# Side-chain changes in a nanobody designed against bacterial O-acetyl-ADP-ribose deacetylase

Target sequence: MSTPLLTVEAGGAHIDLLIGDITTLDVDAIVNAANRTLLGGGGVDGAIHRAAGPELKMECETLGGCEPGDAKITSGYRLKAGHVIHAVGPIWRGARVDDTERPKEELLLASCYRVSLMLAAQNGLTSIAFPAISTGAYAFPPQRAARIACGTVVSELSAKPLGLTRVVLCCFTAQSAQCHVEALAEMGLA

Starting nanobody (VHH): QLQLVESGGGLVQAGGSMRLSCAASGSISNDVMGWHRQAPGKQRELVAAIIGRKTNYDDSVKGRFTISRDNTKNTVYLQMNSLKVEDTAVYYCARILIEVPGDWHYWGQGTQVTVSS

Computed backbone of the complex, before any changes:
């Protein structure tokens, strides 16, 4: 296990920040940035399906898709991770002029993190790794997405015991990692 | 083009101190910088990293080693105190470019640190 770039603590768990390939991580579950079909795509979704092997798609075919803001759990097959949690993030539709309430995309993104943590806990898992959901082709602004990711994970771990001891935020680039560092710092944790 | 050159290694007695330097040929202000080491017969391991203004360390060196950087000189340092024989290794400076996918894109050639009892 490599030393992470940064570690913080919340609710008795370590939140580790790293830059790397999520498909190589030795954790109980990795989260896939999936689309509504659950049948694969580009980016991290494609990398996870390629690394897991074709059995992953065959299981996903039985699930009937998944709506944005929700997630479904599968076996990890050929991955080191024992499970994949397929979370469907929102597509960012742009800033609104009247922004007195949280945009619906932010609520859906937070739901992806919350549901994924719940699924891990319900399955007795103790470690989970997240990619930066919706910040690729779905165009979610990286700083906003990092605030939601960090805020939701910290809040859920602090609110009640989930059995999780390690949450990994696995970023694809240093720019994304810096957004997460800034989000944690805004919360007083880094 | 982008080069990392380590210096400052050598022979030191256990309990001593040593400072390593890593000079970069270009700006490092937005990059992730790290020090790795490889002891004989072992795999290379990250011992210290700096991202933005935050630092992290392997448990084996916490409290003894300090990573820092000087962006005006494009240089990263590793201050090593209370050195132990098990710290004997080749030490490598490495960088992760801010917008390039993946980790540890560039490596120095390494500098030997030998801690004698």

The site on the deacetylase combined an N-terminal stretch (Thr3 to Leu6), the strand residue Ile19, a loop carrying Phe172, a helix spanning Ala174 to Glu182, and the terminal Ala190. All structures and binding effects described here were computed, not measured.

Numbering runs sequentially along each chain and follows no antibody scheme. Every mutation was in the nanobody, and each variant was built on the best design so far.

## Asn56Asp + Ile98Asp

Asn56 in CDR2 hydrogen-bonded to the backbone of target Pro4 and lay against Leu5 and Leu6. Ile98 in CDR3 rested on target Ala174 and Gln175, with a backbone-to-backbone hydrogen bond to the latter. The variant showed far poorer predicted binding than the starting design.

It could not be placed reliably on the target. Burying a carboxylate is costly, which may have mattered at either position.

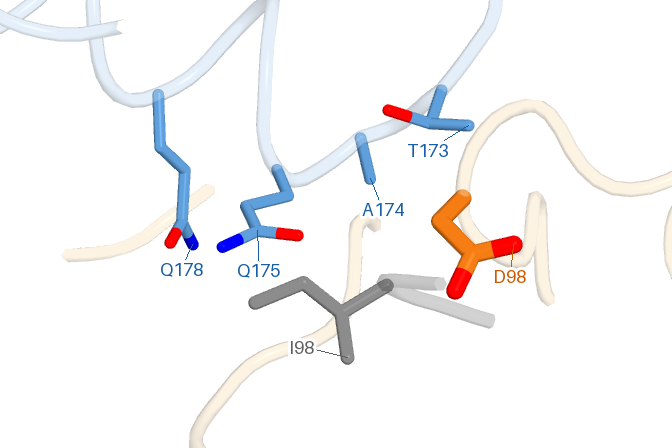
Ile98Asp laid onto the earlier design's pose, with the old side chain gray, the new one orange, and target Thr173, Ala174, Gln175 and Gln178 blue. Only one of the repeated predictions is pictured each time, with dashes for its possible hydrogen bonds; the text counts only contacts that most of the models share.

## Ile51Asp

Ile51 in CDR2 sat against Ala177, Gln178 and Val181 of the target helix. Predicted affinity for this variant was far lower than for the starting design.

No dependable binding geometry emerged. Aspartate probably put a charge where the helix offered mostly nonpolar surface.

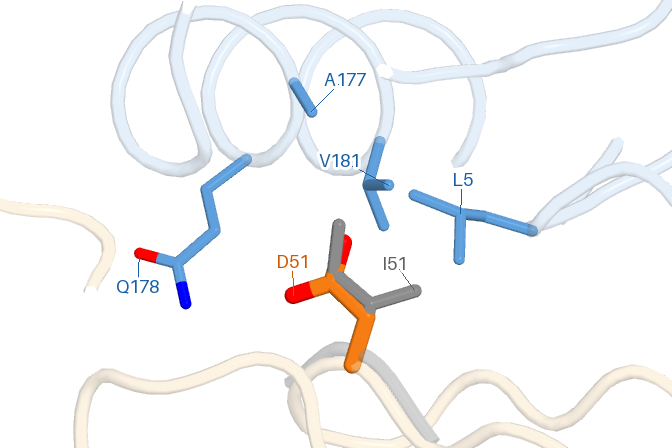
Ile51Asp laid onto the earlier pose, with target Leu5, Ala177, Gln178 and Val181.

## Ile98Leu + Glu99Gly

Ile98 contacted target Ala174 and Gln175, while its CDR3 neighbor Glu99 only grazed Gln175. The pair yielded a binder expected to grip the target much less firmly than the starting design.

The modelled placement was uncertain. Leucine's different branching or glycine's flexibility could have disturbed the loop, and the two effects could not be separated.

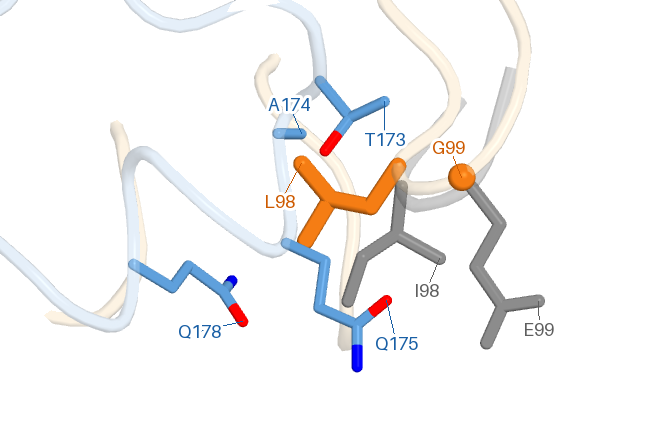
Ile98Leu + Glu99Gly laid onto the earlier pose, with target Thr173, Ala174, Gln175 and Gln178.

## Leu97Ile

Leu97 in CDR3 made only glancing contact with target Ala174. Set against the starting design, the variant's computed binding was far inferior.

There was no trustworthy pose, and so slight a contact did not explain the loss. Branching next to the backbone may have altered the shape of CDR3.

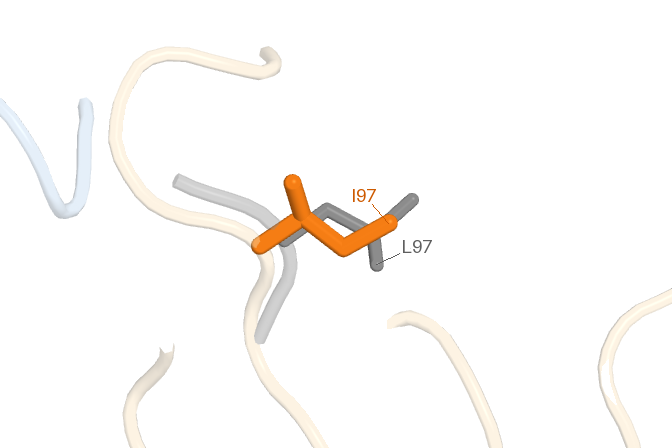
Leu97Ile laid onto the earlier pose, with no target residue close enough to draw.

## Lys54Val + Glu99Tyr

Lys54 in CDR2 lay against target Ala190 and hydrogen-bonded to its backbone, while Glu99 brushed target Gln175. Per the model, binding moved downward relative to the starting design.

The new contacts could not be assigned. A valine side chain cannot donate a hydrogen bond, a plausible cost, though the tyrosine may also have contributed.

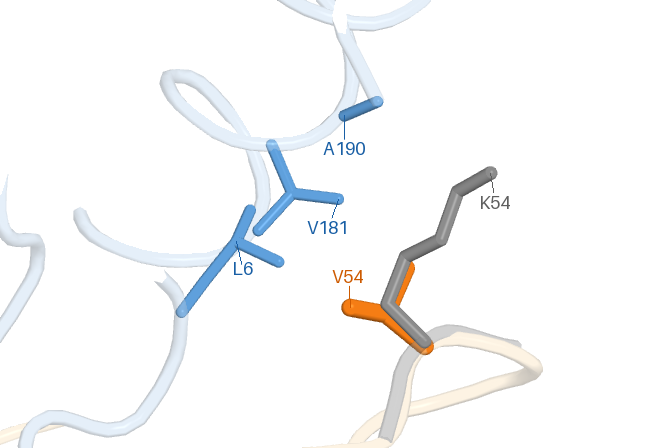
Lys54Val laid onto the earlier pose, with target Leu6, Val181 and Ala190.

## Ile98Ala + Glu99Thr

These mutations shortened Ile98, which lay on target Ala174 and Gln175, and removed the charge of Glu99, at the fringe of Gln175. They were predicted to stabilize the complex relative to the starting design, and both were carried forward.

Ala98 made backbone-to-backbone hydrogen bonds with target Ala174 as well as Gln175, and Thr99 skimmed Thr173 and Gln175. In CDR2, Gly52 gained a backbone hydrogen bond to target Gln178, and Lys54 reached target Val181. A smaller residue 98 may have let the backbone settle against the start of the helix, although neither mutation was tested alone.

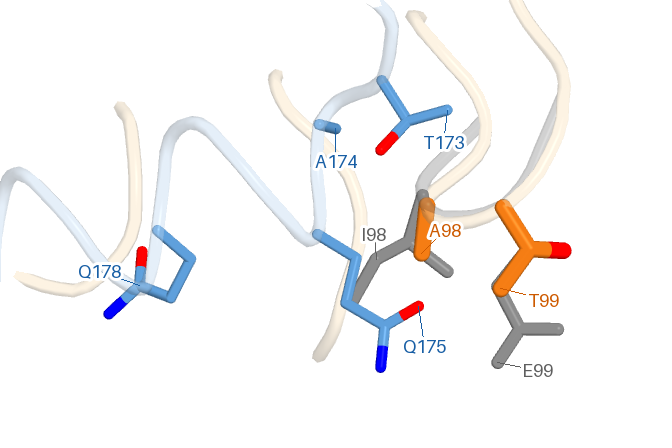
Ile98Ala + Glu99Thr with target Thr173, Ala174, Gln175 and Gln178.

## Ile96Val + Gly102Glu

In CDR3, Ile96 leaned on target Ile19, and Gly102 shared a backbone hydrogen bond with target Phe172. The variant showed much poorer modelled binding than the best design so far.

Its position on the target was unresolved. Valine may have reached Ile19 less well, or glutamate may have crowded the close approach to Phe172.

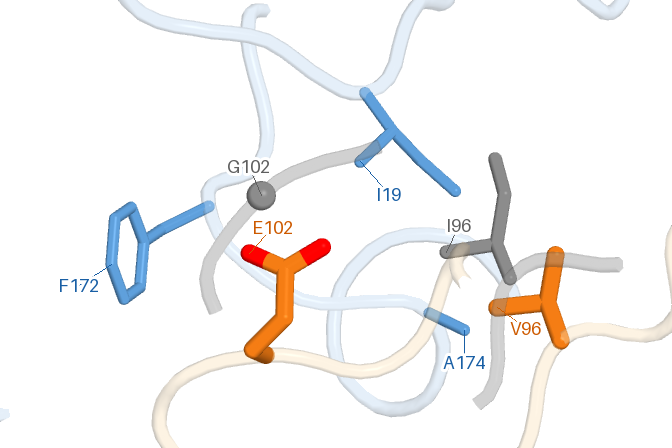
Ile96Val + Gly102Glu with target Ile19, Phe172 and Ala174.

## Gly52Leu

Gly52 in CDR2 hydrogen-bonded through its backbone to target Gln178. This variant's predicted affinity was far higher than that of the best design so far, and Leu52 was kept.

The leucine lay across target Gln178, Val181 and Glu182. Binder Asn30 regained a backbone hydrogen bond to Gln178 seen in the starting design, and binder Ala49 met target Leu5. Leucine likely covered helix surface that glycine had left bare, extending the nonpolar patch beside Ile51.

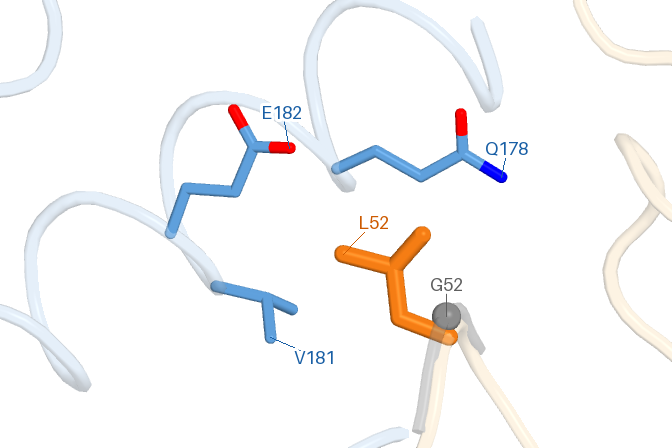
Gly52Leu with target Gln178, Val181 and Glu182.

## Ala49Val + Ala98Ser

Ala49 in CDR2 touched target Leu5, and Ala98 bonded to the backbone of target Ala174 and Gln175. Compared with the best design so far, the resulting binder was expected to grip more firmly, and both mutations were retained.

Val49 still contacted Leu5 and Ser98 kept the backbone bonds, while binder Val32 and Trp104 lost their contact with Leu5. Valine may have covered that leucine better, but the contacts did not show which mutation helped.

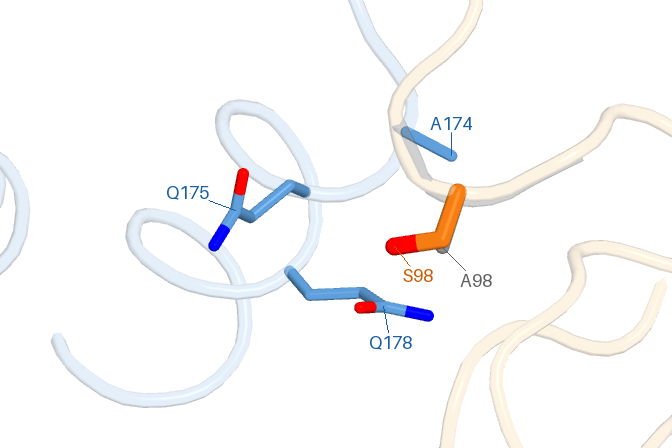
Ala98Ser with target Ala174, Gln175 and Gln178.

## Gly102Lys

Gly102 linked the CDR3 backbone to that of target Phe172. Set against the best design so far, the lysine variant was far inferior in predicted binding.

The hydrogen bond vanished, and Lys102 scarcely reached target Ile19 and Phe172. Binder Ser98 also lost its bond to target Ala174, and binder Asp103 came off Ile19. A large side chain here probably displaced the loop, which would also fit the glutamate variant.

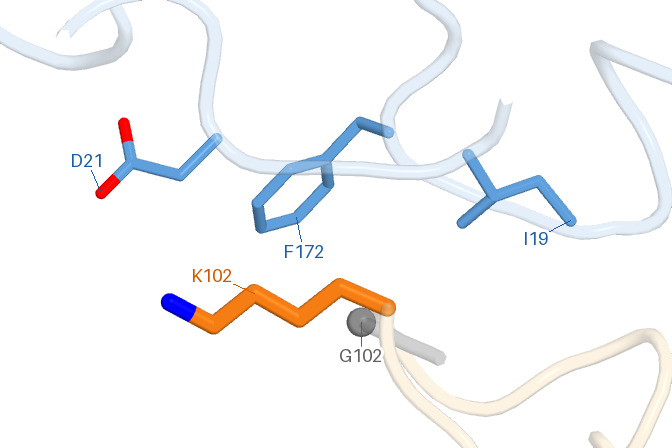
Gly102Lys with target Ile19, Asp21 and Phe172.

## Ile96Met + Pro101Trp

Ile96 contacted target Ile19, and Pro101 in CDR3 rested against target Phe172. Per the model, binding moved sharply downward from the best design so far.

Met96 still met Ile19, but Trp101 only grazed target Phe172 and Thr173, and binder Asp103 left Ile19. Losing proline's compact, rigid ring was a plausible cause, though methionine could not be excluded.

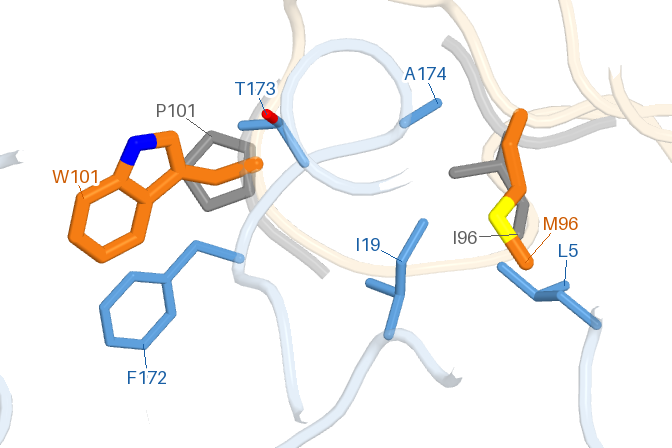
Ile96Met + Pro101Trp with target Leu5, Ile19, Phe172, Thr173 and Ala174.

## Val49Ala + Lys54Val

Val49 sat on target Leu5, and Lys54 contacted and hydrogen-bonded to target Ala190. The pair was computed to destabilize the complex relative to the best design so far.

Ala49 hardly reached Leu5, although binder Trp104 returned to it. Val54 touched target Leu6, Val181 and Ala190 without the hydrogen bond. These nonpolar contacts apparently did not repay what was lost. Both variants containing Lys54Val fared worse, but neither isolated it.

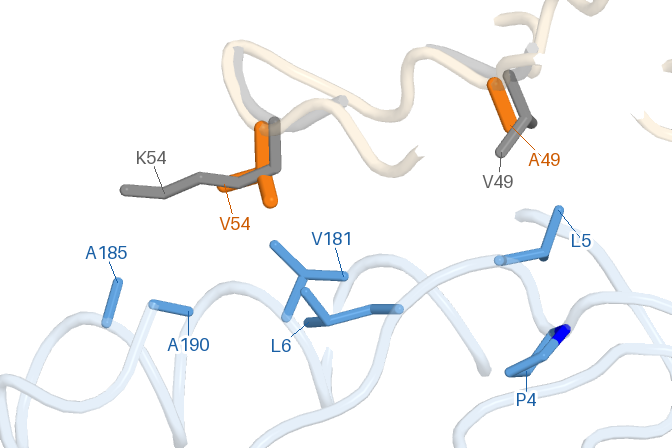
Val49Ala + Lys54Val with target Pro4, Leu5, Leu6, Val181, Ala185 and Ala190.

## Ile51Thr + Thr99Leu

Ile51 lay on target Ala177, Gln178 and Val181, whereas Thr99 only skimmed target Thr173 and Gln175. The variant showed far poorer predicted binding than the best design so far.

No reliable complex was obtained. As with aspartate, a smaller, polar residue 51 probably suited the helix poorly, though Leu99 may have shared the blame.

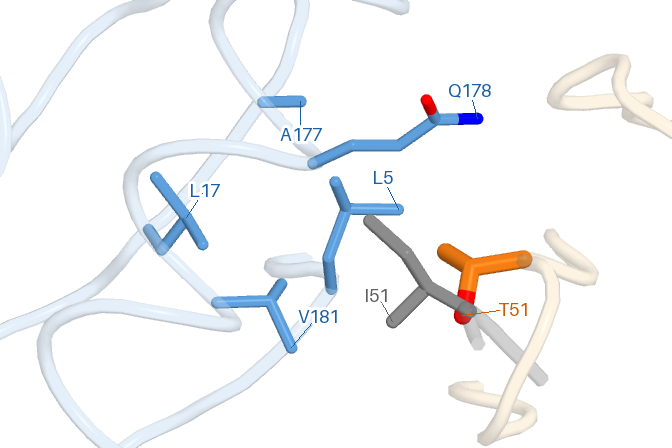
Ile51Thr with target Leu5, Leu17, Ala177, Gln178 and Val181.

## Leu52Thr

Leu52 covered target Gln178, Val181 and Glu182. Modelled affinity for this variant was lower than for the best design so far.

Thr52 made only marginal contact with the same residues. Together with the glycine comparison, this suggested that the position needed nonpolar reach.

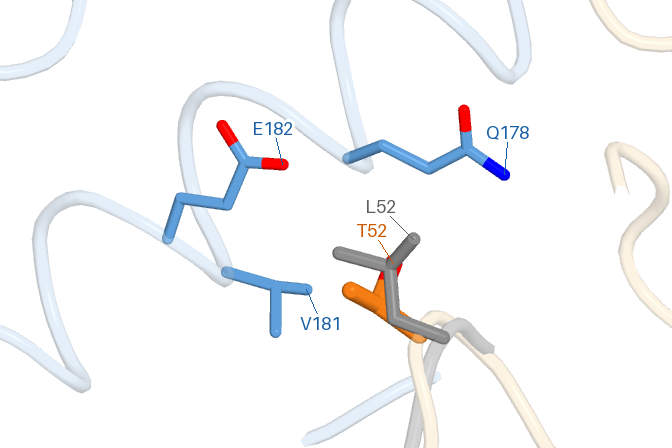
Leu52Thr with target Gln178, Val181 and Glu182.

## Val49Ser + Gly102Trp

Val49 contacted target Leu5, and Gly102 bonded to the backbone of target Phe172. The mutations yielded a binder predicted to grip far less firmly than the best design so far.

Its pose was too uncertain to interpret. Tryptophan probably crowded the loop, as inferred for lysine, and serine may have been a poor partner for Leu5.

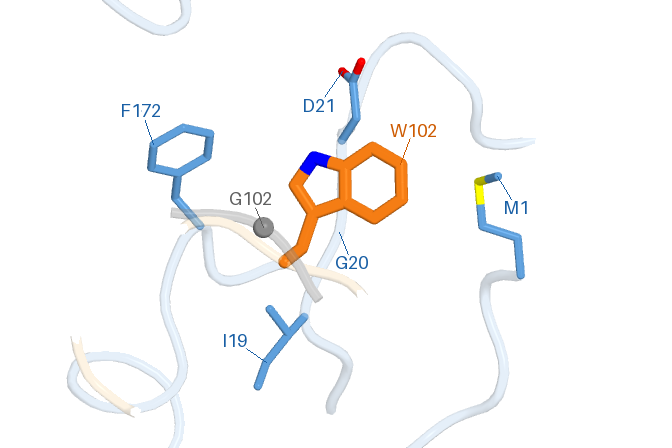
Gly102Trp with target Met1, Ile19, Gly20, Asp21 and Phe172.

## The final design and what this target wants

The best design overall carried Ala49Val + Gly52Leu + Ile98Ser + Glu99Thr. Its predicted binding was far better than that of the start, and its interface was modelled with confidence.

Final sequence: QLQLVESGGGLVQAGGSMRLSCAASGSISNDVMGWHRQAPGKQRELVAVIILRKTNYDDSVKGRFTISRDNTKNTVYLQMNSLKVEDTAVYYCARILSTVPGDWHYWGQGTQVTVSS

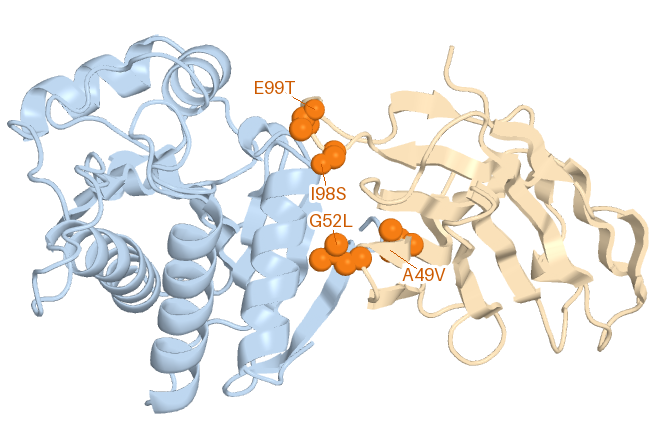
The whole final complex, with the target pale blue, the binder pale orange, and side chains that differ from the start as orange spheres.

In CDR2, the predictions favored a nonpolar face, with Ile51 and Leu52 on the target helix around Val181 and, less certainly, Val49 on target Leu5. Polar binder residues bordered it: Lys54, Asn56 and Asp58 hydrogen-bonded to target Ala190, Pro4 and Thr3, respectively, though Asp58 was never varied.

In CDR3, they favored a close backbone approach, with a small residue 98 at target Ala174 and Gln175, accompanied by Thr99, and glycine at 102 beside target Phe172. Ile96 on target Ile19 and Pro101 on Phe172 supplied nonpolar contact. Of these positions, only 102 was changed alone.

The predictions argued against short polar residues at 51 or 52, large side chains at 102 and, tentatively, giving up the Lys54 hydrogen bond. They also favored leaving Leu97 alone, since even isoleucine was poorly tolerated at a position that hardly met the target.